# Substitutions in a nanobody against a SinR-like protein

The target is a SinR-like protein from Allomuricauda.

Target sequence: MGSFLISYDLYVPIRNHQLLVEEIQRIGNCRQCLDSLWVVKSNETCGLIKERLTKHIDRDDKLLVVGLKPHWAVHNLSKDCTDWLSKKI

Starting nanobody: QVQLVESGGGLVQAGGSLRLSCAASGSTISDYANGWYRQAPGKERELVAAISAGRGTTYYADSVKGRFTISRDNAKNTVYLQMNSLKPEDTAVYYCAALNPRTNEMYWGQGTQVTVSS

All structures and effects on binding are computed rather than measured, and reflect how a structure prediction model judges the interface.

## Y59W, A97F and M106L

Q: In the starting nanobody, our first reference, Y59 lies against target Y11, V12 and R15 and hydrogen-bonds to R15. Binder A97 grazes target I14, and binder M106 rests on it. What do Y59W, A97F and M106L do together?

A: Predicted affinity decreases sharply, and no reliable pose emerges. The larger rings may crowd the interface, but no single substitution can be blamed.

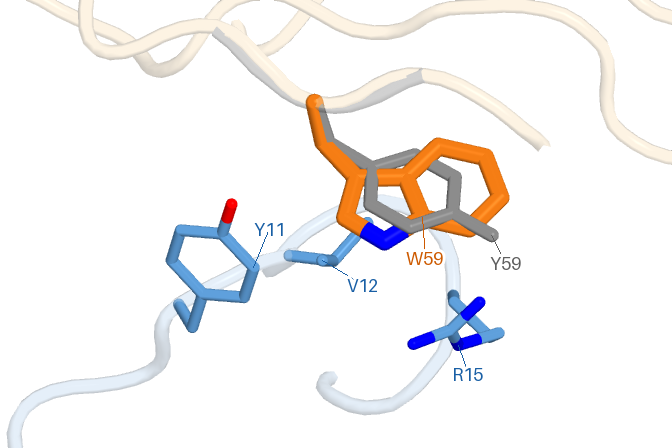
Y59W overlaid on the reference pose beside target Y11, V12 and R15, with the old side chain gray, the new one orange and target residues blue. The close-ups each come from a single predicted structure, whose polar contacts are dashed; the discussion ignores those that don't recur across predictions.

## S52V, R102K and N104Q

Q: Binder S52 touches target P13, while R102 contacts target L34 and forms a salt bridge with D35. Binder N104 hydrogen-bonds to target H17 and Q18 and touches V21. How do S52V, R102K and N104Q fare?

A: Predicted binding is much weaker, with no dependable placement. Even chemically similar side chains differ in reach and shape, which may matter here.

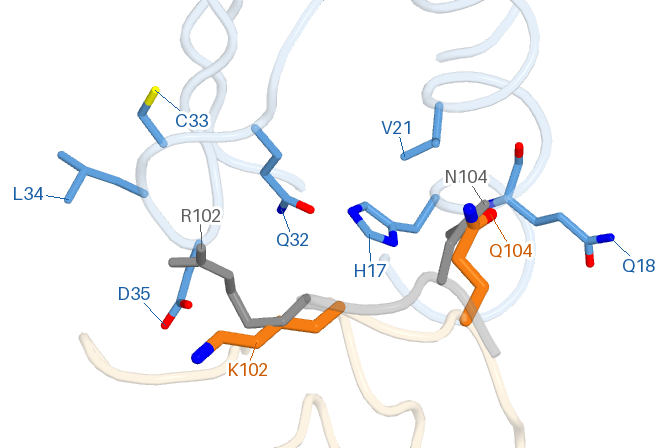
N104Q and R102K near target H17, Q18, V21, L34 and D35.

## A97M

Q: Binder A97, at the base of CDR3, only just reaches target I14. What follows from A97M alone?

A: This substitution is expected to hurt badly, and the pose becomes uncertain. The position probably has little room, which would also fit the variant containing A97F.

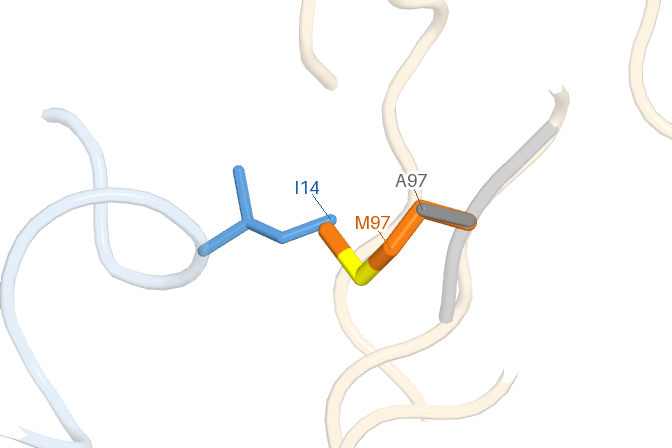
A97M overlaid on the reference pose beside target I14.

## R102A

Q: Binder R102 in CDR3 pairs with target D35 and touches L34. What is the effect of R102A?

A: Predicted affinity is about the same, so the reference stays. Alanine only skims target Q32 and D35, suggesting that the salt bridge adds little, as is common for charge pairs exposed to water.

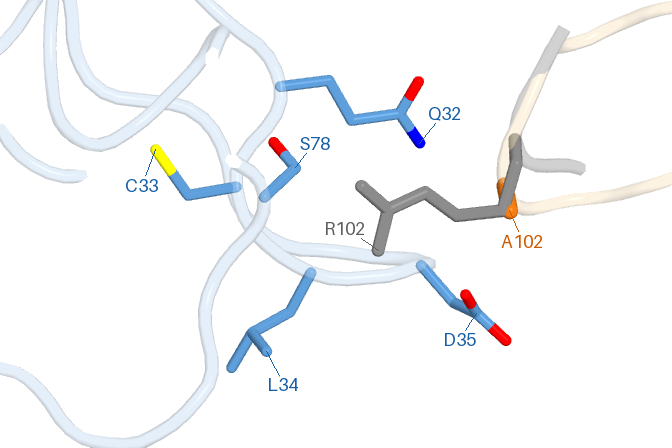
R102A near target Q32, L34 and D35.

## R102Y

Q: What if R102Y puts an aromatic ring where the arginine meets target L34 and D35?

A: The variant is predicted to bind more weakly. Tyrosine lies against target Q32 and D35, and framework L47 gains contact with target R15. Since alanine also lacks the salt bridge, an awkward fit of the ring is the likelier cause.

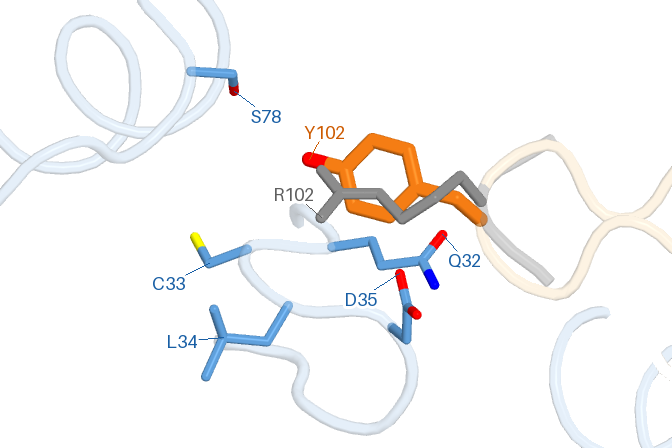
R102Y near target Q32, L34 and D35.

## L99Y, P101I and R102A

Q: In CDR3, L99 contacts target I14, H17 and Q18. Binder P101 touches target D35 and makes a backbone hydrogen bond to Q32, while binder R102 holds its salt bridge. What comes of combining L99Y, P101I and R102A?

A: Predicted affinity increases, and this variant becomes the reference. Y99 keeps leucine's contacts and adds hydrogen bonds to target H17 and the Q18 backbone. I101 retains the backbone bond and also reaches target H17. Binder L47 meets target R15 and N104 bonds to target Q32, although S52 leaves target P13 and N104 stops packing against target Q18.

Because R102A alone is neutral, the gain probably comes from position 99, 101 or both, perhaps through a closer fit around the target histidine.

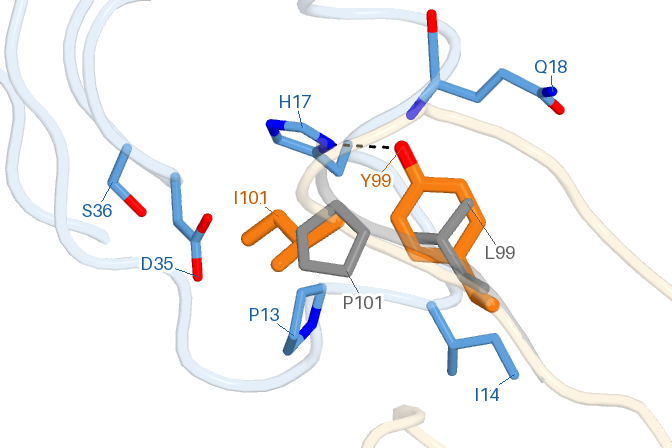
L99Y and P101I near target I14, H17, Q18 and D35.

## Y99K and M106Q

Q: Binder Y99 now engages target I14, H17 and Q18, and binder M106 also covers I14. What happens with Y99K and M106Q?

A: Predicted binding is far weaker, and the nanobody has no convincing pose. Two flexible, polar side chains probably make poor partners for the nonpolar target I14.

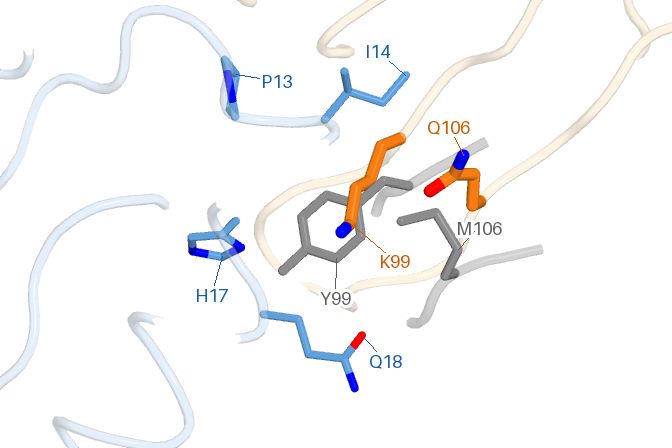
Y99K and M106Q near target P13, I14, H17 and Q18.

## N104I

Q: Binder N104 in CDR3 hydrogen-bonds to target H17, Q32 and, through its backbone, Q18. It also touches target V21. How does N104I compare?

A: This variant is predicted to bind more tightly and becomes the reference. I104 nestles against target V21 and W38. The position's hydrogen bonds disappear, as does the one from Y99 to the target Q18 backbone, so covering this hydrophobic patch appears to be worth more than those bonds.

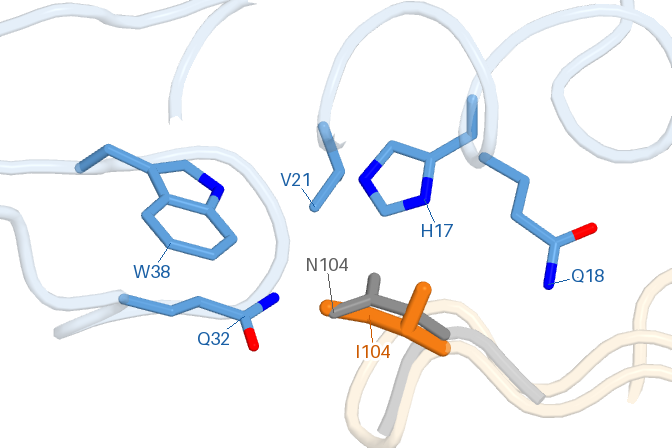
N104I near target H17, Q18, V21, Q32 and W38.

## A102Y

Q: Binder A102 makes only glancing contact with target Q32 and D35. What does A102Y do?

A: Predicted affinity decreases. Tyrosine contacts target Q32, L34 and D35, and Y99 regains its bond to the target Q18 backbone, but I104 loses target W38. The ring may shift CDR3 away from a more valuable contact.

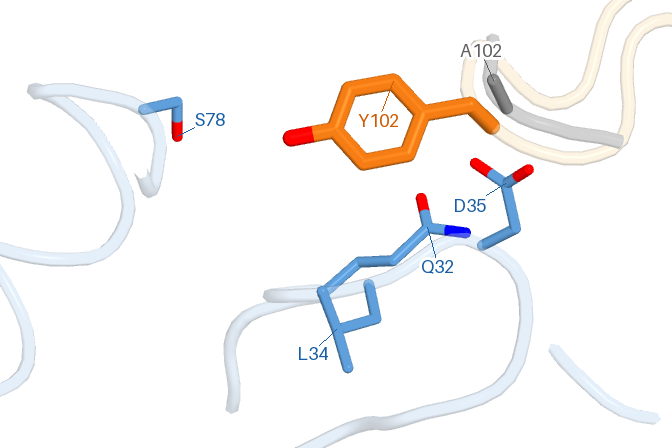
A102Y near target Q32, L34 and D35.

## A98T and I101G

Q: Binder A98 brushes target I14, while I101 contacts target H17 and D35 and bonds to Q32. What results from A98T with I101G?

A: The pair is expected to hurt greatly. T98 finds no stable contact, G101 scarcely reaches isoleucine's partners, and I104 loses target W38. Glycine may both remove packing and loosen the loop, though threonine could contribute too.

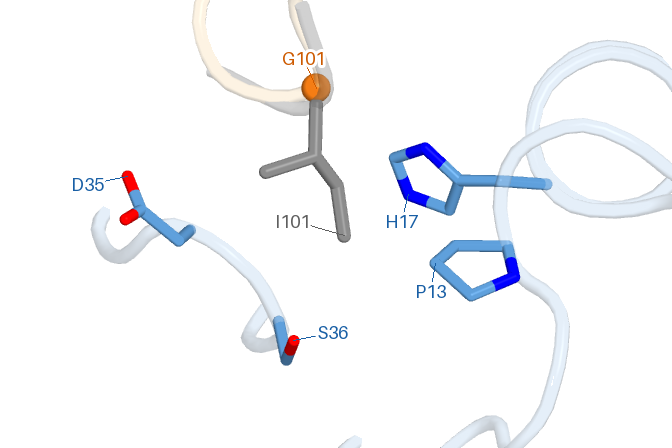
I101G near target P13, H17, D35 and S36.

## A33L and I101N

Q: A33 in CDR1 now lightly touches target P13 and I14, and binder I101 sits against target H17 and D35. How do A33L and I101N fare?

A: The variant is predicted to bind much more weakly, without a trustworthy pose. Crowding at 33 and lost hydrophobic packing at 101 are both plausible causes.

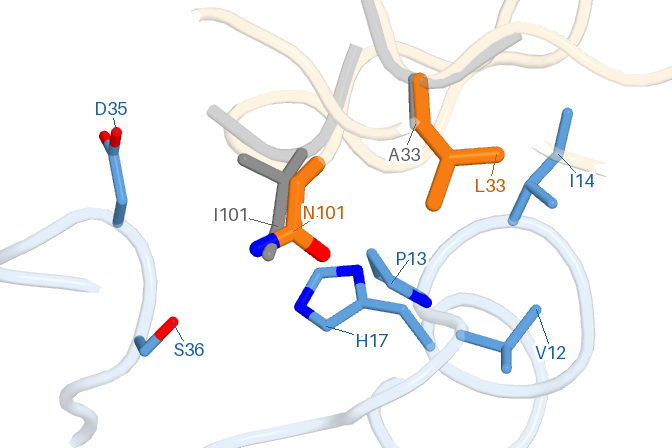
I101N and A33L overlaid on the reference pose near target P13, I14, H17 and D35.

## A33D and T57N

Q: Binder A33 skims target P13 and I14, and T57 in CDR2 rests on target Y11. What do A33D and T57N change?

A: Predicted binding is stronger, and both substitutions enter the reference. N57 keeps the contact with target Y11 and adds a hydrogen bond to its backbone, while D33 and I101 both settle against target P13. Binder L47 loses target I14, and T58 and Y59 lose their hydrogen bonds to target Y11 and R15, respectively. The new contacts seem to outweigh these losses, but neither substitution can take sole credit.

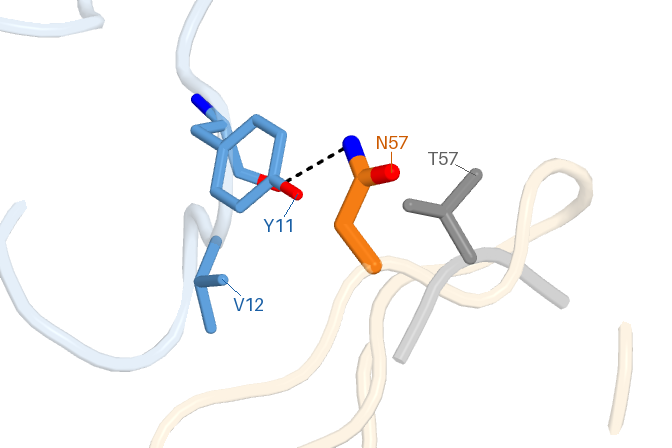
T57N beside target Y11 and V12.

## G35L

Q: G35 in CDR1 makes minimal contact with target I14. What is the effect of adding a side chain with G35L?

A: Predicted affinity decreases steeply, leaving the pose unresolved. Glycine may provide space that target I14 needs.

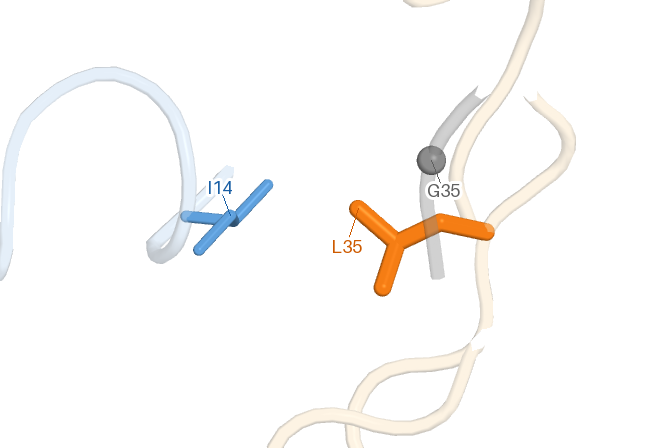
G35L beside target I14.

## N34S and Y99M

Q: Binder N34 grazes target I14, while Y99 spans target I14, H17 and Q18 and bonds to H17. What follows from N34S and Y99M?

A: Much weaker binding is predicted. S34 remains peripheral, and M99 contacts target P13 and I14 without the hydrogen bond. I101 loses target P13, H17 and Q32, while I104 picks up target H17 and Q18. This rearrangement suggests that tyrosine organizes CDR3, although N34S may share the blame.

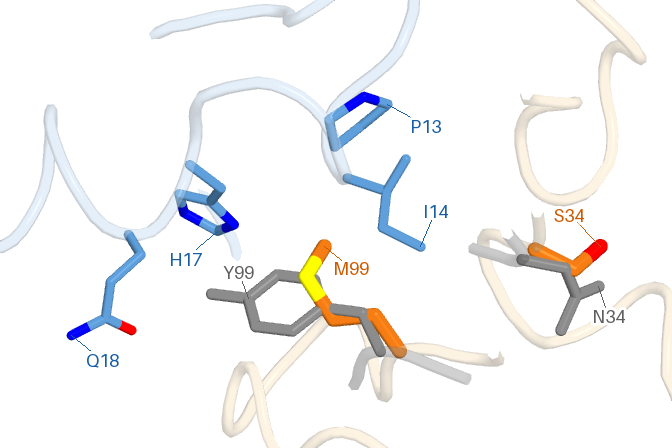
Y99M and N34S near target P13, I14, H17 and Q18.

## N57T, I101L and A102R

Q: Binder N57 bonds to the target Y11 backbone, I101 engages target P13, H17 and Q32, and A102 brushes target Q32 and D35. How do N57T, I101L and A102R compare?

A: Together they are expected to hurt. L101 keeps isoleucine's contacts and adds target D35, and R102 restores the salt bridge, but T57 lacks the bond to target Y11. That loss is a possible cause, though this variant does not isolate it.

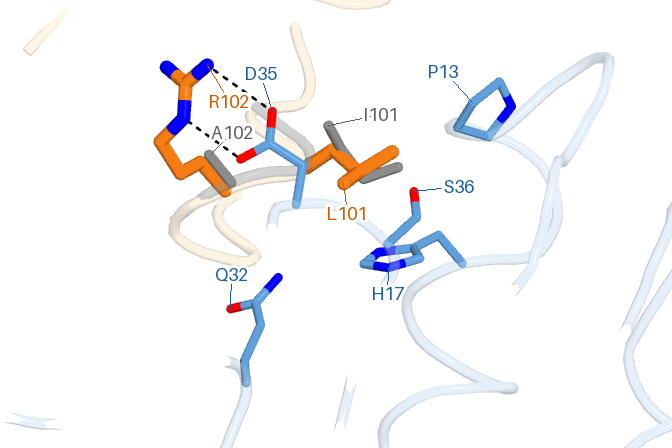
I101L and A102R near target P13, H17, Q32 and D35.

## D33I and G35M

Q: Binder D33 lies against target P13, and G35 just reaches target I14. What happens with D33I and G35M?

A: Predicted affinity decreases greatly, and no credible pose is found. As with G35L, bulk at 35 may obstruct target I14, while the role of D33I is unclear.

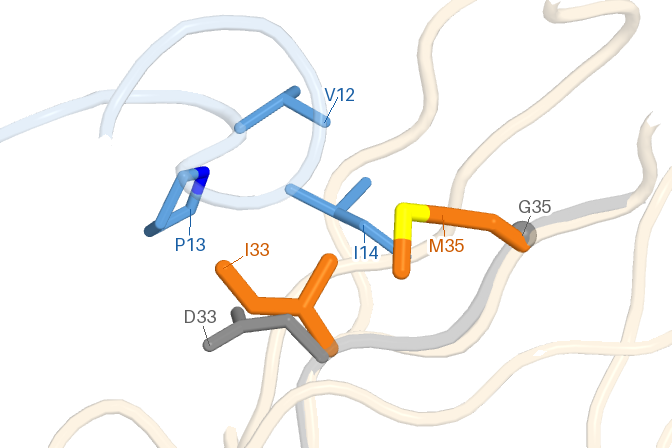
D33I and G35M overlaid on the reference pose near target V12, P13 and I14.

## What the predictions favor

The best design carries A33D, T57N, L99Y, P101I, R102A and N104I. Its interface is modelled with confidence, and its predicted binding is much stronger than that of the starting nanobody.

Final sequence: QVQLVESGGGLVQAGGSLRLSCAASGSTISDYDNGWYRQAPGKERELVAAISAGRGNTYYADSVKGRFTISRDNAKNTVYLQMNSLKPEDTAVYYCAAYNIATIEMYWGQGTQVTVSS

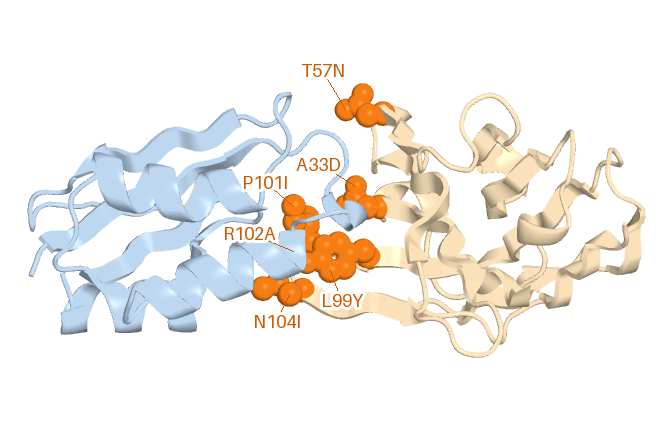
The final complex, with the target pale blue, the binder pale orange and side chains that differ from the start as orange spheres.

The predictions favor a CDR3 that fits closely around the target's helical residues. Tyrosine at 99 covers target I14, H17 and Q18 and hydrogen-bonds to H17. Isoleucine at 101 meets target P13 and H17 while its backbone bonds to Q32. Isoleucine at 104, the only gain isolated by a single substitution, covers target V21 and W38.

Around this core, the favored design places aspartate at 33 against target P13 and asparagine at 57 against the target Y11 backbone. It retains M106 on target I14, Y59 on target V12 and R15, and L47 on target R15.

The predictions disfavor bulk at binder positions 35 and 97 and tyrosine at 102, where alanine suffices and a salt bridge appears unnecessary. Replacing Y99 with lysine or methionine, or I101 with glycine or asparagine, also looks unfavorable, though that evidence comes from combined substitutions.